# Designing a nanobody against the phosphocarrier protein HPr

The target is HPr from Planctomycetaceae, a member of a family of small proteins that relay phosphoryl groups in bacteria.

Target sequence: MTESSRAERTVTVTMPHGLHMVPCSEIAKYVRDFSGEVRIRRDDVSADAHSVFDLLQLQAEQGSLLVLEASGEGAESIVDGLARLFEAEFHVER

Starting nanobody: QVQLVESGGGLVQAGGSLRLSCAASGSISDNTIMGWYRQAPGKQRELVAAINSALSTVYADSVKGRFTISRDNAKNTVYLQMNSLKPGDTAVYYCNLADETPEDIPVYWGQGTQVTVSS

Predicted structure:
């Protein structure tokens, strides 16, 4: 059976208002059906990407560097997708 | 649909206190996050505090020890007790609400309430 694959990607928060409630909700929505682990880390604070509240605790402002970490089947795909959402600033204006 | 109504803002002298309230009405799920954000003119909107249905909290470093967030789940109302106010706390304060496990449920925002702290 498949060993857990792992993927990792560094992204920069470019949204003017940072990682507020809206992008946190979009992250959790994106990873909702992924059965493996997805974590997002800022410095020494790590958050479970399935949890909006956990993501809020990162308190990532514009310019913050975040490490996207995933394990499980499809880990690279989920990390690539998340990175694309960060690049698109989650299509949010506020 | 969810509607959020903030109240409690106003003008206060530095060192004073204010208590903000935000009542949510409509189709509210059992598992929500409510929070307060603020935005001063020319500045980015920033998180002040958030609280989930289990009453776990998160605070911005700039307000820790001075502000306390609480909620009444039966009334779907979140409160922000703001003590030891400083001129730097002057901003429009926005309440928001999101589902903790979102699936096509939008994040809701209030219209904001002004807090002005004079020196």
């Amino acid at each position: 059976m498949t060993e857990s694959s792992r993927a990792e990607r560094t992204v920069t928060v470019t949204m003017p208002h940072g990682l507020h409630m809206v992008p946190c909700s979009e992250i959790a929505k994106y990873v909702r059906d992924f059965s493996g682990e997805v974590r997002i880390r800022r410095d020494d604070v790590s958050a479970d990407a399935h949890s909006v509240f956990d993501l809020l605790q990162l308190q990532a402002e514009q310019g913050s560097l975040l490490v996207l970490e995933a394990s499980g089947e499809g880990a690279e795909s989920i990390v690539d997708g998340l990175a694309r959402l960060f690049e698109a600033e989650f299509h949010v204006e506020r | 649909q969810v509607q959020l109504v903030e109240s409690g803002g106003g003008l206060v002298q530095a060192g004073g206190s204010l208590r903000l309230s935000c009542a949510a009405s409509g189709s509210i799920s059992d598992n929500t996050i409510m929070g307060w954000y603020r935005q001063a003119p020319g500045k980015q909107r920033e998180l002040v505090a958030a609280i989930n249905s289990a009453l776990s909290t998160v605070y911005a470093d700039s307000v820790k020890g001075r502000f306390t967030i609480s909620r009444d789940n039966a009334k779907n109302t979140v409160y922000l007790q703001m003590n030891s106010l400083k001129p730097g706390d002057t901003a429009v304060y926005y309440c928001n609400l999101a589902d903790e496990t979102p699936e096509d449920i939008p994040v809701y925002w209030g219209q904001g309430t002004q807090v002005t702290v004079s020196s």

Numbering runs sequentially along each chain and follows no antibody scheme. The target's site combines hydrophobic helical residues (Met21, Val22, Val52, Phe53, Leu56), the basic Lys29 and Arg32, and polar loop residues such as His17, His50 and Gln59.

All structures and outcomes here are model predictions, untested by experiment. Each trial mutates the best design so far, called the reference, and is compared with it.

## Trial 1: E100W

Following E100W, the complex is predicted to be more stable. In the binder's CDR3, Glu100 only grazes the target from His50 to Phe53, whereas tryptophan lies against Ala28 and Arg32.

The loop also rearranges. Binder Pro102 leaves Ser25, Ala28 and Val52 and makes a backbone hydrogen bond to Arg32, while binder Ile105 engages Ser25. Either the ring or the new arrangement could supply the gain. Trp100 enters the reference.

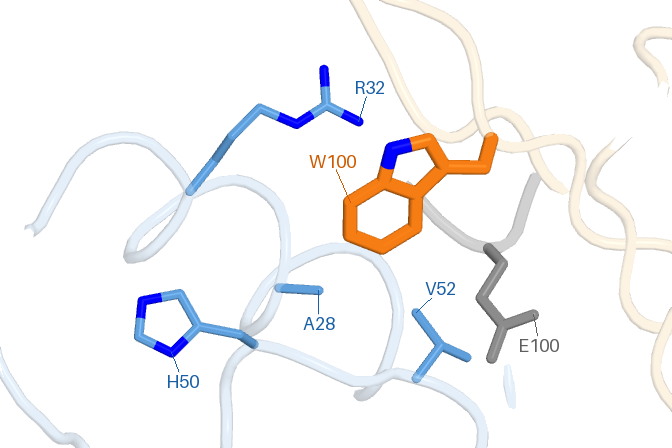
E100W near target Ala28, Arg32, His50 and Val52, with the old binder overlaid on the new pose (old side chain gray, new orange, target blue). Throughout, dashed lines are the polar contacts of just the one model drawn; the text follows the consensus of the predictions, so the two can differ.

## Trial 2: V58L/T101Q

With V58L/T101Q, affinity will probably increase. In CDR2, Leu58 retains valine's contacts with target Phe53 and Gln57 and also reaches Leu56. In CDR3, residue 101 bonds to target Arg32 through its backbone either way. The longer hydrophobic side chain is a plausible cause, though the mutations are not separated. Both are carried forward.

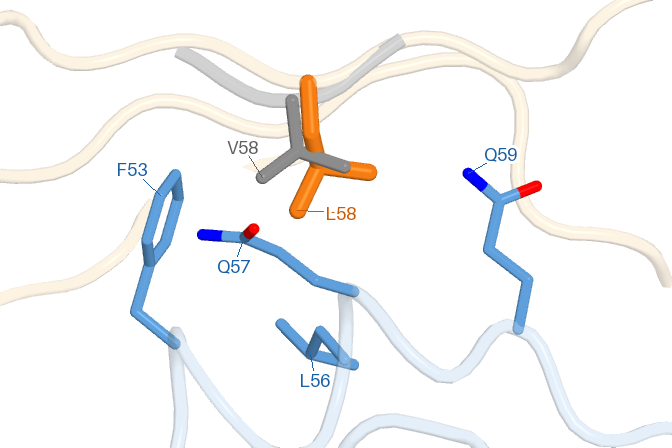
V58L beside target Phe53, Leu56, Gln57 and Gln59.

## Trial 3: Q101T/E103D

The Q101T/E103D variant is predicted to bind about as strongly as the reference. Restoring threonine preserves the backbone bond to target Arg32, and either acid at CDR3 position 103 merely brushes that arginine. The reference stands.

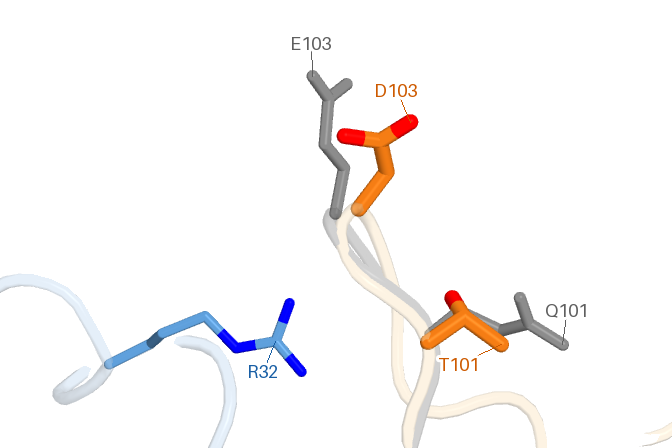
Q101T/E103D beside target Arg32.

## Trial 4: N52E

The computed affinity of the N52E variant comes out about even with the reference. This CDR2 residue rests against target Phe53 before and after, and the added charge finds no partner. Asn52 stays.

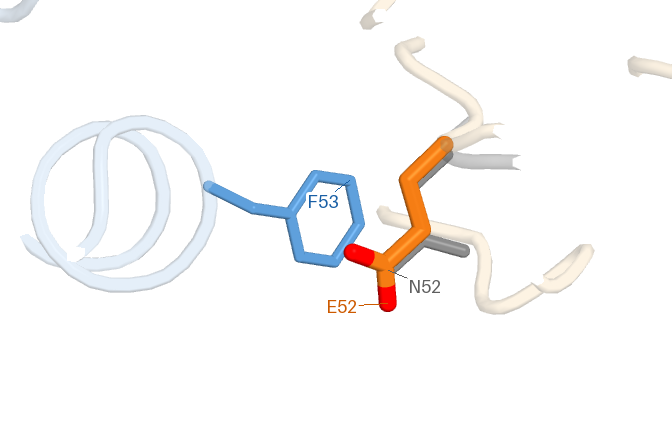
N52E beside target Phe53.

## Trial 5: E103D/I105W

The model estimates that E103D/I105W diminishes binding. Position 103 remains marginal to the interface. The reference's Ile105, in CDR3, now nestles among target Ser25, Ala28, Lys29, Arg32 and Val52, with a backbone hydrogen bond to Ser25. Tryptophan touches only Ser25 and Val52 and loses that bond. A poor fit of the bulky ring is the likelier explanation, and neither mutation is kept.

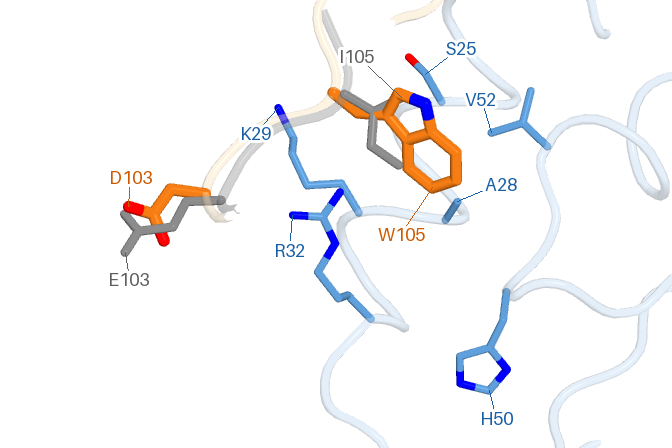
E103D/I105W with target Ser25, Ala28, Lys29, Arg32, His50 and Val52.

## Trial 6: W100R

W100R appears to improve predicted binding. Tryptophan, by now against target Ala28, Ser51 and Val52, gives way to an arginine that hydrogen-bonds to the backbone of His50. The backbone bond to target Arg32 passes from binder Gln101 to Glu103.

Arginine is a long, flexible donor well suited to reaching a backbone carbonyl, and this may outweigh the lost packing. Arg100 joins the reference.

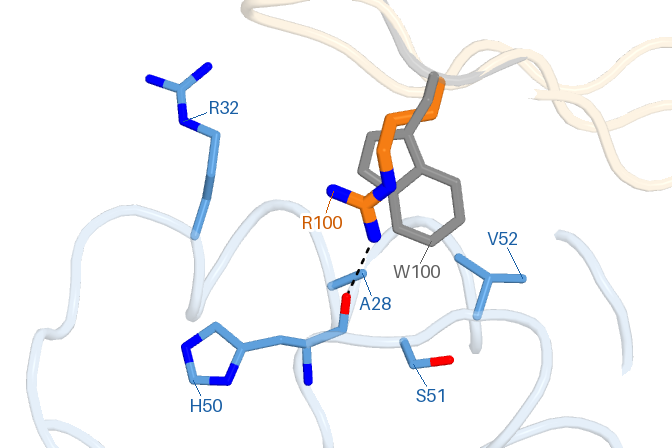
W100R among target Ala28, Arg32, His50, Ser51 and Val52.

## Trial 7: N52E/E103D

Following N52E/E103D, the modelled complex is about equally stable. Glu52 maintains the contact with target Phe53, while Asp103 keeps the backbone bond to Arg32 and adds a salt bridge to it. Exposed ion pairs often gain little over contact with water, or the mutations may offset each other. The reference is unchanged.

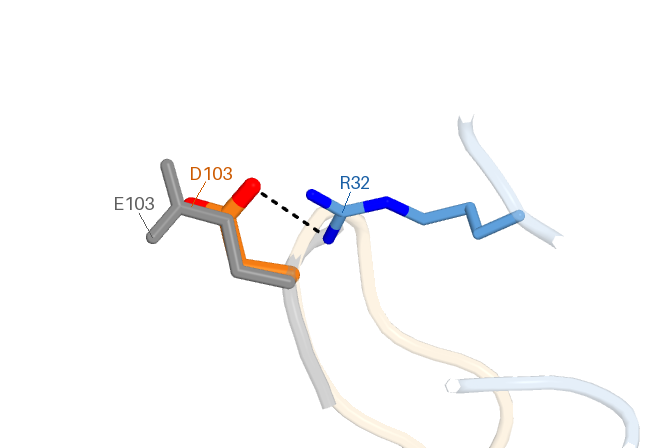
E103D beside target Arg32.

## Trial 8: N52E

With N52E alone on the Arg100 reference, affinity will probably decrease. The residue still meets target Phe53, so the contacts do not explain the loss, or why trial 4 was neutral. The comparison with trial 7 hints that Asp103 compensates there. Asn52 is retained.

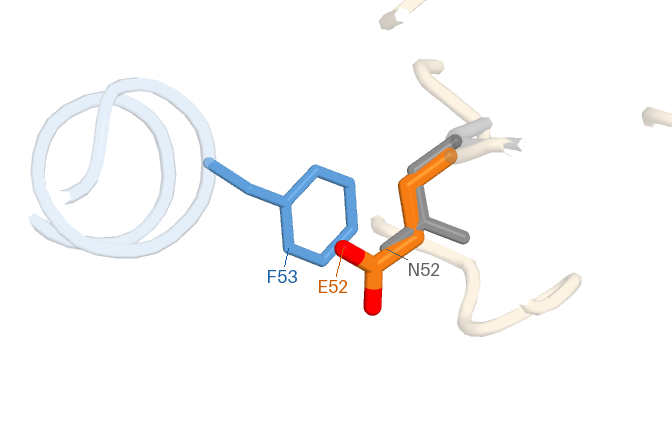
N52E next to target Phe53.

## Trial 9: Y59G

The Y59G variant is expected to bind about as strongly as the reference. This CDR2 position hydrogen-bonds to target Gln59 through its backbone, which glycine can do too, so the ring seems dispensable for that contact. Elsewhere, the backbone bond to target Arg32 returns from binder Glu103 to Gln101. Tyr59 stays.

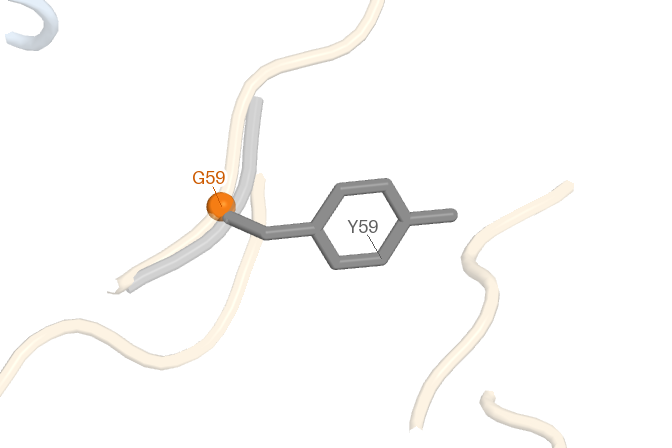
Y59G, with no target residue near enough to draw.

## Trial 10: S56Y/I105P

The predicted affinity of the S56Y/I105P variant comes out far behind the reference. In CDR2, Ser56 sits against target Phe53, which the larger tyrosine hardly reaches. Pro105 loses all steady contact, including isoleucine's packing and its backbone bond to target Ser25. Binder Glu103 also releases Arg32.

Proline has no amide hydrogen to donate and constrains the backbone, so it may distort CDR3, although Tyr56 could share the blame. Both are discarded.

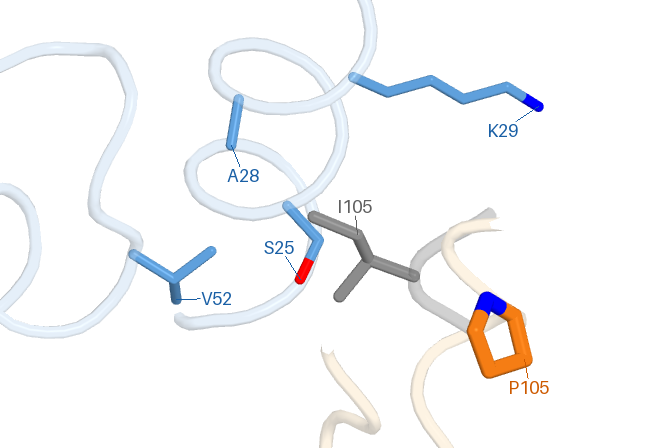
I105P with target Ser25, Ala28, Lys29 and Val52.

## Trial 11: L58H

The model estimates that L58H weakens binding. Histidine keeps target Gln57 but exchanges Phe53 and Leu56 for Gln59, and binder Tyr59 loses its backbone bond to that glutamine. The polar ring seems a poor substitute for leucine on this hydrophobic patch. Leu58 remains.

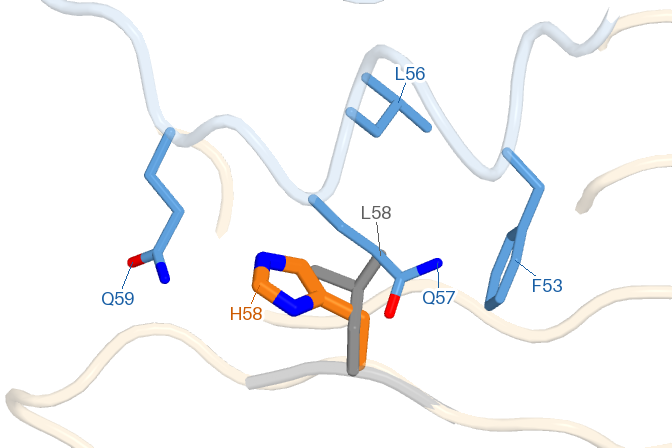
L58H beside target Phe53, Leu56, Gln57 and Gln59.

## Trial 12: L58K

L58K appears to impair predicted binding severely. Lysine still lies along target Phe53 and Gln57 but misses Leu56. In the binder's framework, Gln44 also loses its hydrogen bonds to target Gln62 and the Pro16 backbone. Placing a charge by nonpolar residues may be costly and may unsettle the wider interface. The mutation is dropped.

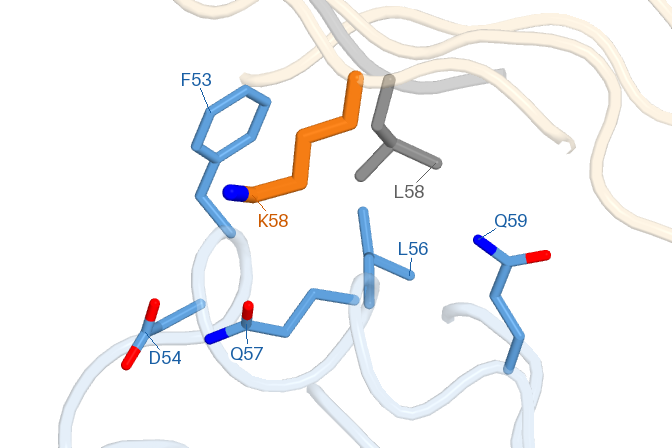
L58K with target Phe53, Asp54, Leu56, Gln57 and Gln59.

## Trial 13: N96T/R100E

Following N96T/R100E, predicted stability is about the same. CDR3 residue 96 touches target Met21 either way. Glu100 replaces the His50 bond with hydrogen bonds to target Ser51 and the backbone of Val52 and Phe53.

Binder Pro102 gains contact with Ser25, Ala28 and Lys29, but the Asp104 salt bridge to target Lys29 disappears, as do the backbone bonds from binder Glu103 and Ile105. Glutamate, bettered in trial 1, is far more engaged here, so its value may depend on context, including Thr96. The reference stands.

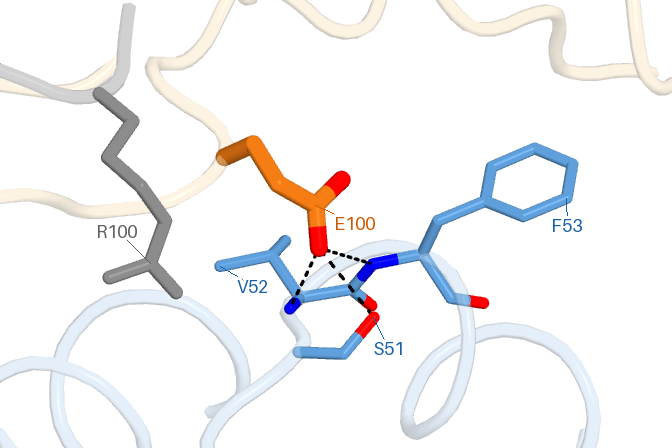
R100E near target Ser51, Val52 and Phe53, with the old binder overlaid on the new pose.

## Trial 14: L58N

With L58N, affinity will probably fall. Asparagine touches target Phe53 and Gln57 and adds a hydrogen bond to the Phe53 backbone, but loses Leu56, as histidine and lysine do. The new bond apparently cannot repay the lost hydrophobic contact. Leu58 is kept.

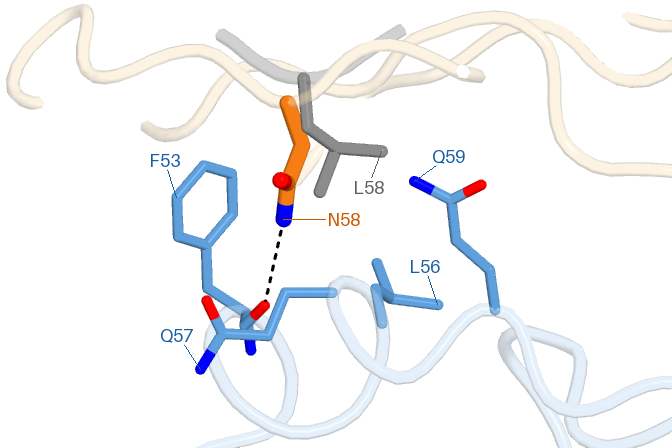
L58N beside target Phe53, Leu56, Gln57 and Gln59.

## Trial 15: S56H

The S56H variant is predicted to bind about as strongly as the reference. Histidine rests against target Phe53 as serine does and finds no further partner. A ring can evidently fit here without adding anything, and Ser56 stays.

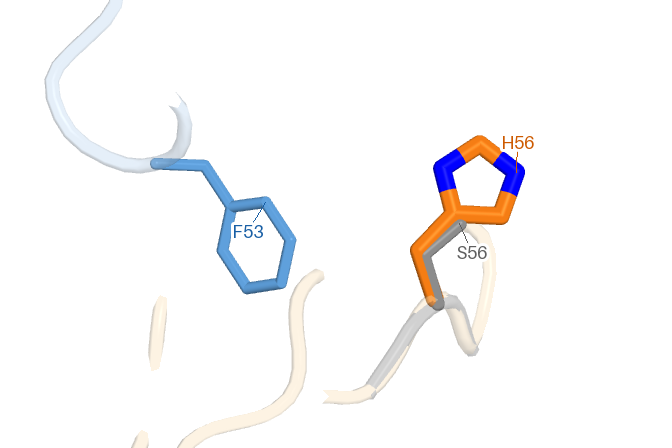
S56H beside target Phe53.

## Trial 16: I33M/R100T

The computed affinity of the I33M/R100T variant comes out behind the reference. In CDR1, Met33 keeps isoleucine's contacts with target Met21, Val52 and Phe53 and adds Leu56. The short Thr100 touches Val52 but lacks the His50 bond. Binder Asp104 loses its salt bridge to Lys29, and Ile105 parts from Val52. The losses cluster in CDR3, suggesting Thr100 as the cause without isolating it. Neither mutation is kept.

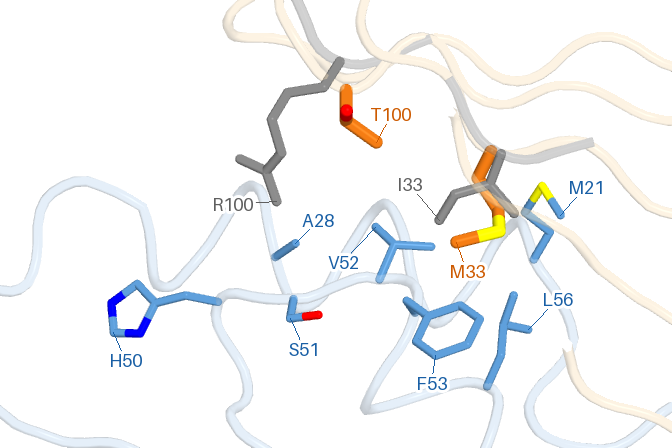
I33M/R100T among target Met21, Ala28, His50, Ser51, Val52, Phe53 and Leu56.

## The final design

The best design is that of trial 6, carrying V58L/E100R/T101Q. It is predicted to bind far better than the starting nanobody, and its interface is modelled with confidence.

Final sequence: QVQLVESGGGLVQAGGSLRLSCAASGSISDNTIMGWYRQAPGKQRELVAAINSALSTLYADSVKGRFTISRDNAKNTVYLQMNSLKPGDTAVYYCNLADRQPEDIPVYWGQGTQVTVSS

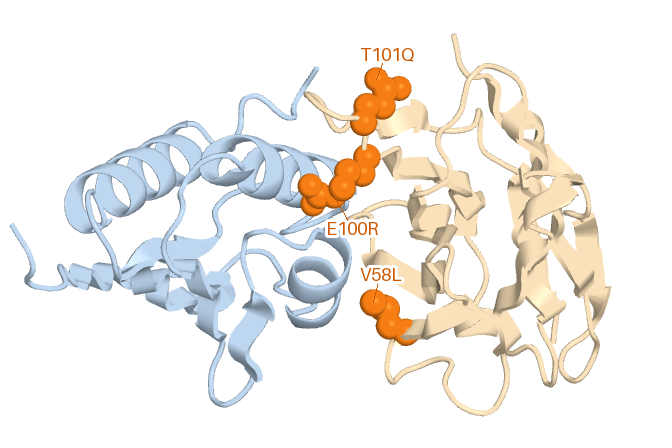
The final complex, with the target pale blue, the binder pale orange and side chains differing from the start as orange spheres.

## What this target wants from a binder

The predictions favor aliphatic side chains on the target's helices. Binder Leu58 covers Phe53, Leu56 and Gln57, and Ile105 fits among Ser25, Ala28, Lys29 and Val52. Binder Ile33, Ala98, Val107 and Trp109 cover the surface around target Met21 and Val22, though their individual worth is untested.

Polar contacts surround this core. At binder position 100, the models favor arginine reaching the target's His50 backbone, although glutamate paired with Thr96 does about as well. Binder Asp104 pairs with Lys29, and framework residues Tyr37, Gln44 and Arg45 hold the stretch from Pro16 to Met21. Binder positions 59, 101 and 103 bond mainly through their backbones and appear more tolerant of change.

The predictions argue against polar or charged residues at binder position 58, especially lysine, and find no benefit in glutamate at 52. Tryptophan and proline at 105 also look best avoided, though each is tried only alongside another mutation.